Researcher: The target is an SsgA family sporulation/cell division regulator from Streptosporangiaceae: MTSQVRTRLTLWNVDRPEEPIVATAVYSPADPYAMRLSFPGLGEPWTFARALLAEGLEEPVGDGDVRIAPAEAEDWIEIVLFSGQPRECRLFAPRDQVTSFVDRCFRLVPLGREDEWIDWDRQIALIRGVA

The starting nanobody, numbered sequentially rather than by an antibody scheme, is: EVQLQASGGGFVQPGGSLRLSCAASGYTSSTRIVGWFRQAPGKEREFVSAIEGRILQRTYYADSVKGRFTISRDNSKNTVYLQMNSLRAEDTATYYCAPYRVGRVGGRYRPILYWGQGTQVTVSS

Folding the sequences together gives this model.
């Protein structure tokens, strides 16, 4: 049984319409509130709340330099990275791909049950080690 | 910052029913996900139920209440309800509702929950 959700998202940048980007979205119960979005040839993945992606299916939402919203065309979801910065990047993903990923994430770990996947003994040990 | 107030608690016999309400006490535009939690004396606060979305409302339940409790939302009143049926003694607790928000705390994503006053539910013969 796999313990994570992984899918490819085909992303389109309006500034480079001939070069779609195939990114990888990953969700793991080991970090139950977050998801990762990885781009080919780039180093660290983008990490943000899985709930942000879910909310962005219905309304514009943001957290820090990531914003997610329904696009003007109903089949697309806009994902903005480096929001409010000179290297701001607007990407469009198929709504069906994003919706499928969100549904699979919440099926794996339902909303409200994220803390059941946290190793409290390890978390307490980490707090003691820092204190 | 959103404050949500829970109401509708009371005394009820085992097998009885209550409906709790959760409403904003001020201006808000950010209550897309609302959670119900409860805390019995001497126990940690635990998740009960949540509702997500305005059009395609997705609902979630703890195993201990599934099949007995129903969460719902009235978008025109900006109010979330928790219908509690077939109540048992172990459901006795103070019930709280909060906007379910997740933010970055110390480099990790964690819930950021702002608790209003709770409402007492007591199930006793």
């Amino acid at each position: 049984m796999t313990s994570q959700v992984r899918t490819r998202l085909t992303l389109w940048n309006v500034d480079r319409p001939e070069e779609p980007i195939v990114a990888t979205a990953v969700y793991s119960p080991a970090d139950p509130y977050a998801m990762r979005l990885s781009f080919p040839g780039l180093g660290e993945p983008w990490t943000f709340a899985r709930a942000l992606l879910a909310e962005g299916l219905e309304e514009p939402v943001g957290d820090g330099d990531v914003r997610i919203a329904p696009a003007e065309a109903e089949d697309w979801i806009e994902i903005v990275l480096f929001s409010g910065q000179p290297r701001e990047c607007r990407l469009f993903a198929p709504r069906d791909q994003v919706t499928s990923f969100v549904d699979r994430c919440f099926r794996l770990v339902p909303l409200g049950r994220e803390d059941e996947w946290i190793d409290w003994d390890r978390q307490i040990a980490l707090i003691r080690g820092v204190a | 910052e959103v404050q949500l107030q829970a109401s509708g608690g009371g005394f009820v016999q085992p097998g009885g029913s209550l409906r709790l309400s959760c409403a904003a006490s001020g201006y808000t535009s950010s209550t897309r996900i609302v959670g119900w939690f409860r805390q019995a004396p001497g126990k940690e606060r635990e998740f009960v139920s949540a509702i997500e979305g305005r059009i395609l409302q997705r609902t979630y339940y703890a195993d201990s209440v599934k099949g007995r409790f129903t969460i719902s939302r009235d978008n025109s009143k900006n109010t979330v309800y928790l219908q509690m049926n077939s109540l048992r003694a172990e459901d006795t607790a103070t019930y709280y509702c909060a906007p379910y928000r997740v933010g970055r705390v110390g480099g990790r994503y964690r819930p950021i929950l702002y608790w209003g006053q709770g409402t007492q539910v007591t199930v006793s013969s």

How does it sit?

Modeller: Structures and outcomes here are all predictions, with no binding measurements behind them. CDR3 lies against target Y33, A34 and strand residues T47 to A49. Arginines in CDR1 and CDR2 pair with target E59 and D103, while binder I33, Y60 and Y100 gather around target L111.

Researcher: What does Y100->E/R108->K/Y109->W do in CDR3?

Modeller: It scores far below the starting design, our baseline. Binder Y100 packs on target L111 and hydrogen-bonds to E114, R108 bonds to target Q123, and Y109 covers the strand. The mutant has no reliable pose. Glutamate may be repelled by target E114, but the three mutations can't be separated.

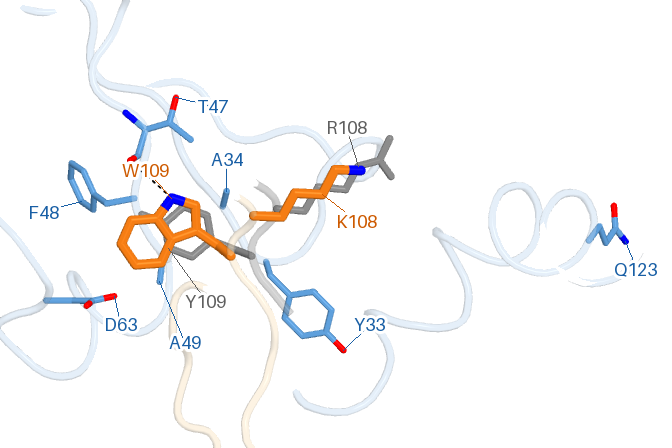
Y109->W and R108->K near target Y33, F48 and Q123, with old side chains gray, new ones orange and target residues blue. These views use one predicted model apiece and draw its polar contacts as dashes; some don't hold up in repeat predictions, and the text doesn't count them.

Researcher: And R32->S/R54->M/Y100->R?

Modeller: Predicted affinity is far lower. CDR1's R32 gives up its salt bridge to target E59, and position 100 loses its ring. CDR2's R54 binds target E58 through its backbone, which methionine could also do, but no dependable pose remains to show it.

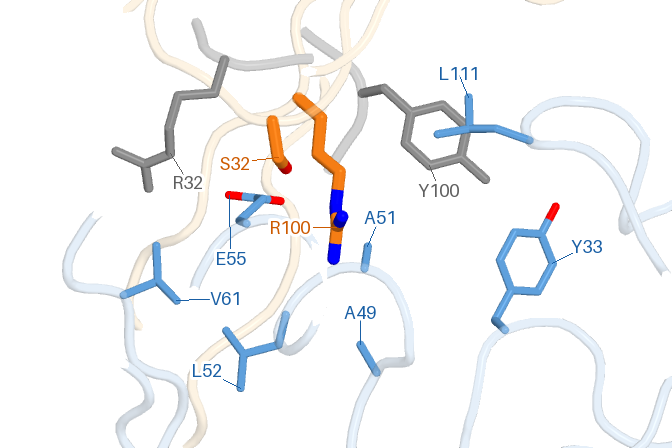
Y100->R and R32->S overlaid on the baseline pose, near target Y33, E55 and L111.

Researcher: What about R58->I alone, in CDR2?

Modeller: This scores below the baseline, and its placement is uncertain. Isoleucine cannot replace arginine's salt bridge to target D103, which suggests that this acid needs a positive partner.

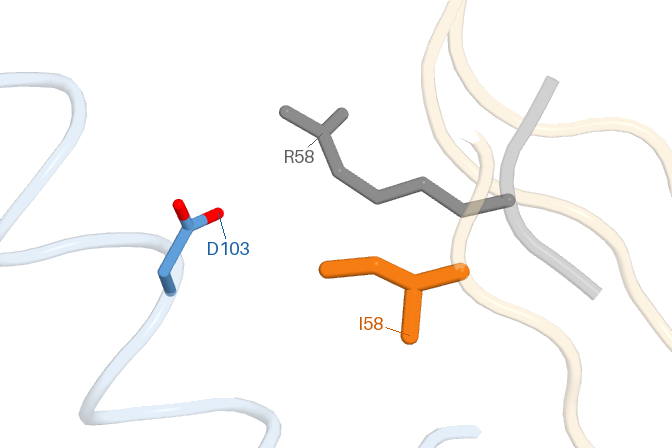
R58->I beside target D103.

Researcher: How does R32->K/E52->K/V102->Y fare?

Modeller: It scores far below, without a convincing pose. Position 32 stays positive, but CDR2's E52, grazing target A54 and L111, reverses its charge. CDR3's V102 packs on target Y33 and A49, where tyrosine may be too bulky.

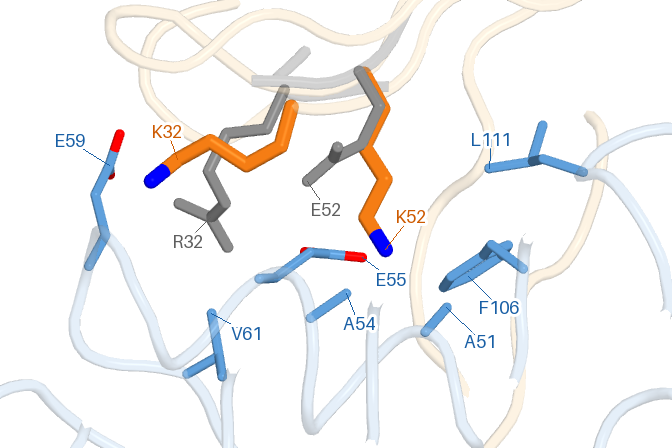
R32->K and E52->K overlaid on the baseline pose, near target A54, E59 and L111.

Researcher: What happens with I33->T in CDR1?

Modeller: Predicted affinity is higher, and this becomes the baseline. Isoleucine packs on target E55 and L111, whereas threonine only brushes them. Binder I55 gains packing and a backbone hydrogen bond with target E58, and Y100 now packs on target G112, though Y109 loses its bond to the target's T47 backbone. Perhaps the smaller side chain lets neighbouring loops settle closer.

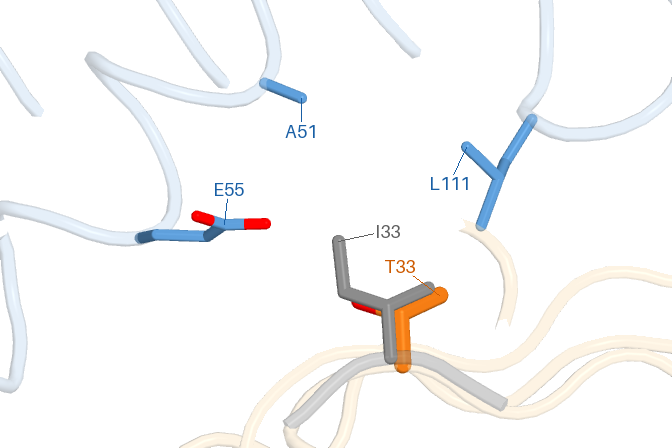
I33->T beside target A51, E55 and L111.

Researcher: On that background, Y100->F/R108->G/Y109->W?

Modeller: It scores far below the baseline, with no trustworthy pose. Binder R108 has little contact to lose, but both tyrosines make hydrogen bonds: Y100 to target E114 and the G112 backbone, Y109 now to target D63. Neither replacement has a hydroxyl.

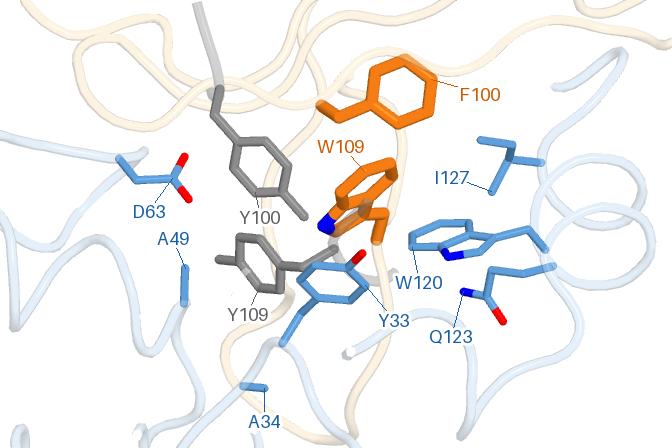
Y109->W and Y100->F near target Y33, A49, D63 and W120.

Researcher: And Y100->F by itself?

Modeller: Predicted affinity is again far lower. Phenylalanine keeps the ring that lies on target L111 and G112, yet the pose becomes uncertain. In this background, the hydroxyl's bonds appear important.

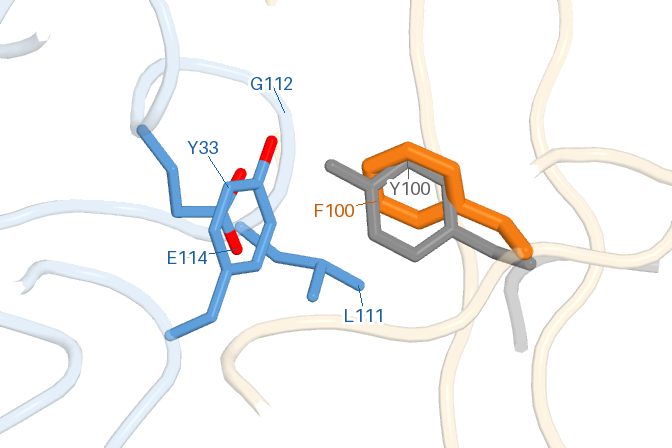
Y100->F overlaid on the baseline pose, near target L111, G112 and E114.

Researcher: What of A50->L/R58->S/R110->K?

Modeller: That mutant scores far below and has no settled placement. CDR2's A50 only skims target L111, as CDR3's R110 does target Y33 and I118. Removing binder R58 leaves target D103 without its partner, a plausible cost, although leucine could also crowd the interface.

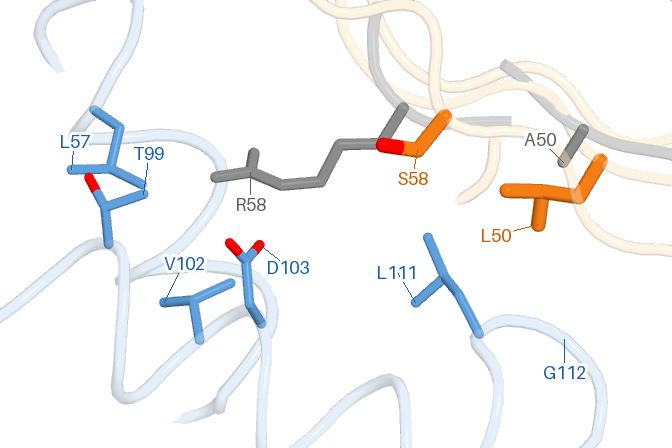
R58->S and A50->L near target D103, L111 and G112.

Researcher: How about R32->N/Y109->V/R110->L?

Modeller: Predicted affinity is far lower, and no clear pose emerges. Asparagine cannot form a salt bridge with target E59, and valine probably covers much less of target Y33, A34, F48 and A49 than tyrosine does.

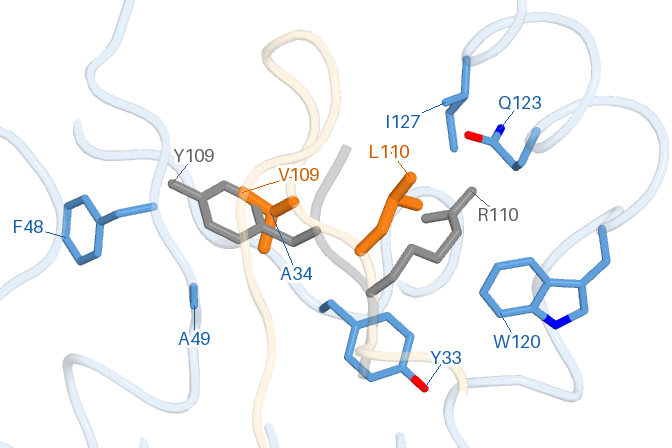
Y109->V and R110->L near target Y33, F48, A49 and W120.

Researcher: And I55->N/R58->Y/Y100->I?

Modeller: It scores far below the baseline, with its position unresolved. CDR2's I55 packs on target E58, R58 pairs with target D103, and Y100 rests on target L111. All three change together, so none can be singled out.

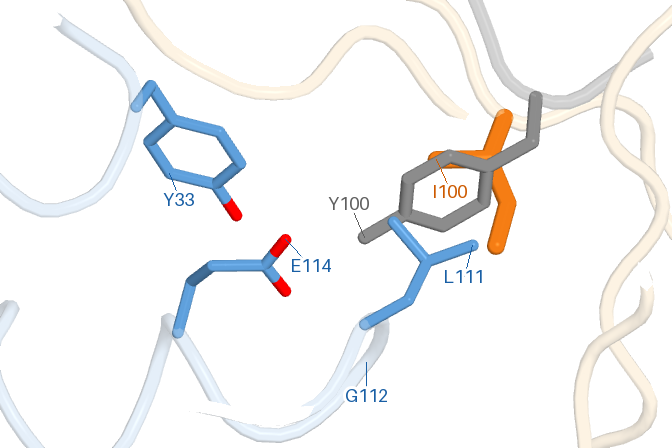
Y100->I near target Y33, L111, G112 and E114.

Researcher: What does L56->R/R58->S/R108->Y give?

Modeller: This scores above the baseline and replaces it. In CDR2, R56 keeps leucine's backbone bond to target E58, packs on L57 and E58, and takes over the salt bridge to D103, while binder S58 makes no stable contact. That handover probably explains why losing R58 is tolerated here. In CDR3, Y108 packs on target L126, R110 bonds to target Q123, and Y109 regains the target's T47 backbone, so credit may be shared.

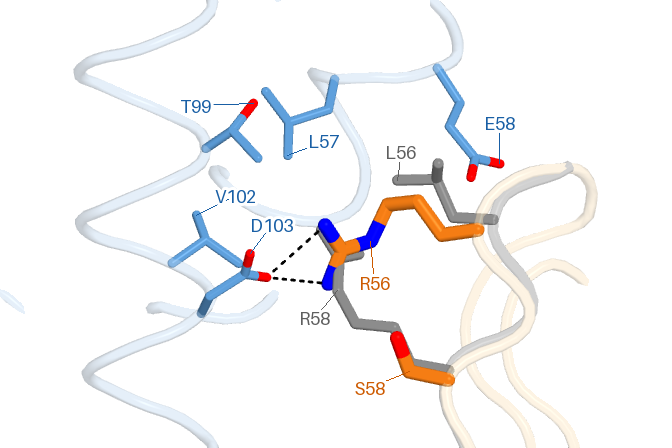
L56->R and R58->S near target L57, E58 and D103.

Researcher: What about I55->Y, next door?

Modeller: Predicted affinity is essentially unchanged, so I55 stays. Both residues pack on target E58 and bond to it through their backbone, so the larger ring seems to add nothing.

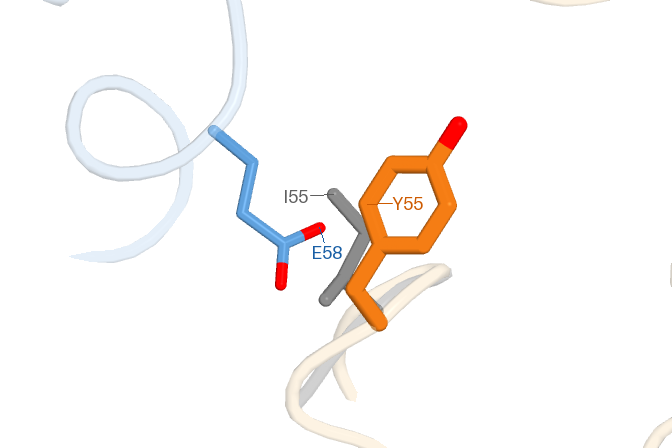
I55->Y beside target E58.

Researcher: And G53->K/Y109->R/R110->A?

Modeller: It scores far below, lacking a credible pose. CDR2's G53 barely meets target E58, and alanine cannot keep R110's bond to target Q123. Arginine at 109 probably suits the largely nonpolar strand patch less well than an aromatic ring.

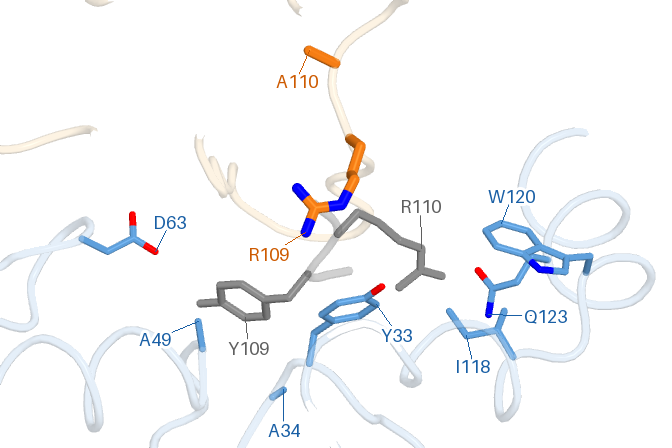
Y109->R and R110->A overlaid on the baseline pose, near target Y33, A49 and Q123.

Researcher: How does T33->N/E52->S/R54->D do?

Modeller: Predicted affinity is far lower, with no firm pose. Binder T33 now packs on target L111, and E52 has only glancing contacts. Replacing R54, whose backbone binds target E58, with aspartate brings negative charge to an acidic patch, so repulsion is plausible.

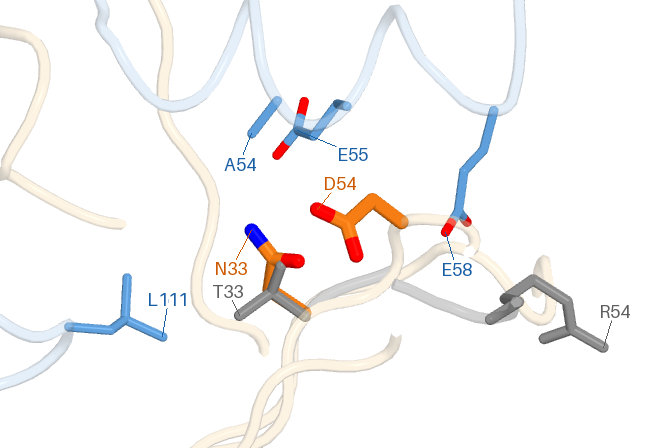
R54->D and T33->N overlaid on the baseline pose, near target E55, E58 and L111.

Researcher: What about E52->L/Y100->F/Y109->W?

Modeller: It scores above the baseline and is carried forward. Binder L52 packs on target A54, F106 and L111, a hydrophobic patch that glutamate hardly engages. F100 loses the bond to target E114 but packs on Y33, L111 and G112. W109 covers target A34 and T47 to A49, without tyrosine's hydrogen bond or Y33 contact. Elsewhere, binder R32 bonds to the target's P60 backbone, T33 to target E55, and R54 pairs with target E59, while R110 loses its bond to target Q123 and V102 its packing on target A51.

Y100->F alone scores far below an earlier baseline, so context matters. Leucine's packing may compensate for the missing hydroxyl, but no mutant isolates it.

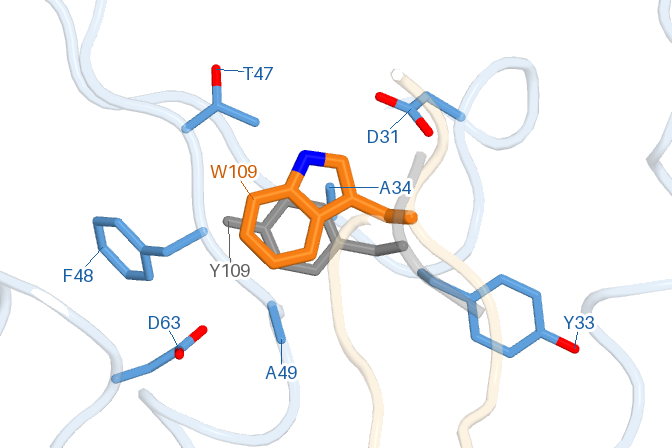
Y109->W near target Y33, A34 and T47 to A49.

Researcher: Then F100->S?

Modeller: Predicted affinity is far lower, and the pose is no longer reliable. Serine is presumably too small to span target Y33, L111 and G112 as the ring does.

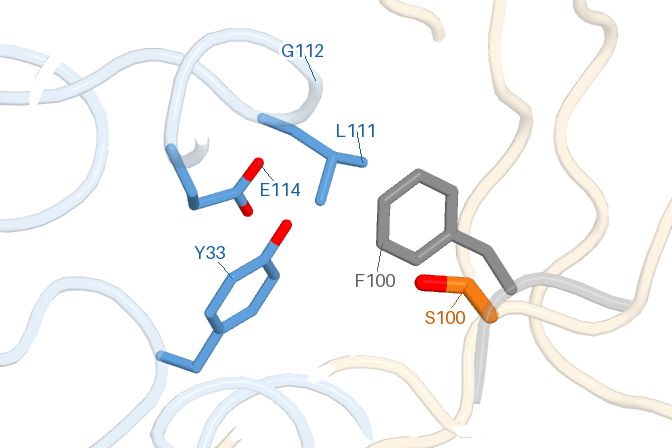
F100->S near target Y33, L111, G112 and E114.

Researcher: And L52->F/R54->V/P111->S?

Modeller: It scores far below and docks differently. Binder F52 lands on target Y33 and W120, away from leucine's patch. V54 bonds through its backbone to target E55, with no salt bridge to E59, and CDR3's S111 loses proline's packing on target Y33. Phenylalanine may be too large for the original site.

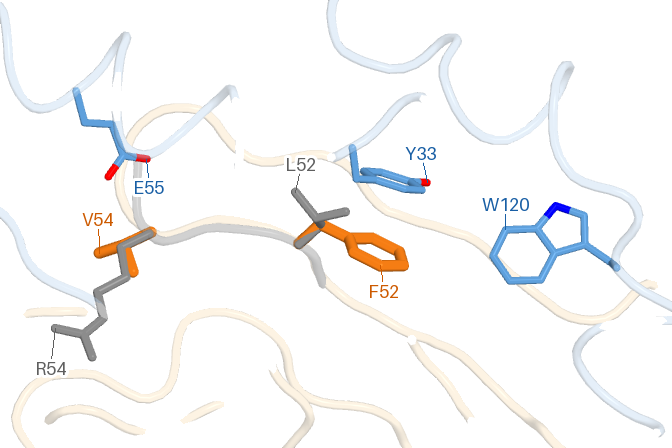
L52->F and R54->V near target Y33, E55 and W120, with the old binder overlaid on the new pose.

Researcher: What does G53->E/Y108->I/P111->A do?

Modeller: Predicted affinity is far lower. Binder E53 packs against target E58, putting like charges together. Y108 lies on target Q123 and I127 in the baseline, whereas isoleucine only grazes Q123. Binder A111 still packs on target Y33, so repulsion and lost helix packing are the likelier causes.

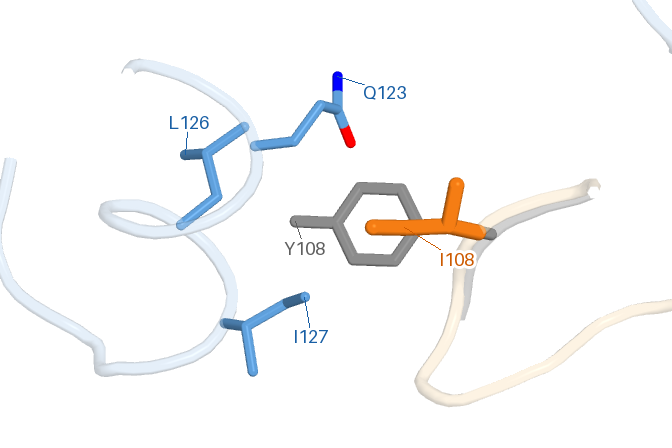
Y108->I near target Q123, L126 and I127.

Researcher: Which design is best overall?

Modeller: The one carrying I33->T/E52->L/L56->R/R58->S/Y100->F/R108->Y/Y109->W scores far above the start, with a confidently predicted interface: EVQLQASGGGFVQPGGSLRLSCAASGYTSSTRTVGWFRQAPGKEREFVSAILGRIRQSTYYADSVKGRFTISRDNSKNTVYLQMNSLRAEDTATYYCAPFRVGRVGGYWRPILYWGQGTQVTVSS

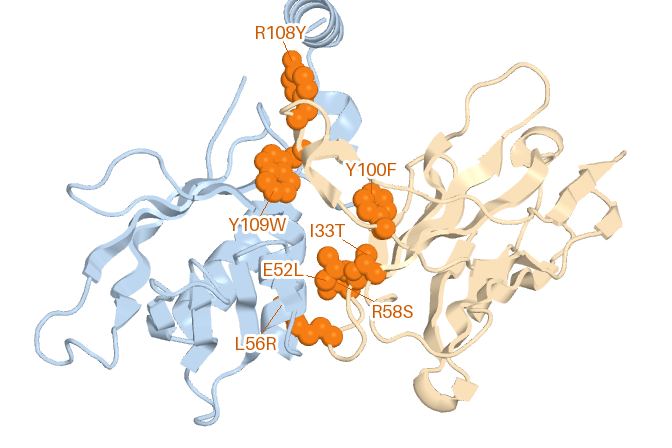
The final complex, with the target pale blue, the binder pale orange and side chains that differ from the start as orange spheres.

Researcher: So what does this target want from a binder?

Modeller: The predictions favor hydrophobic packing around target L111, bordered by positive charge. At the centre, that means leucine at binder 52 and rings at 60 and 100, with a small threonine at 33. Aromatics at binder 109 and 108 cover the target's T47 to A49 strand and the helix bearing Q123 and I127. Arginines at binder 32 and 54 meet target E59, and another, at 56 or 58, meets D103. Binder 54 to 56 hold target E58 through their backbone, with isoleucine or tyrosine serving at 55.

The predictions disfavor acids near target E58, leaving target D103 unpaired, and non-aromatic residues at binder 100 or 109, though much of that evidence comes from combined mutations. Phenylalanine at 100 is favored only in combination, so its neighbours need considering with it.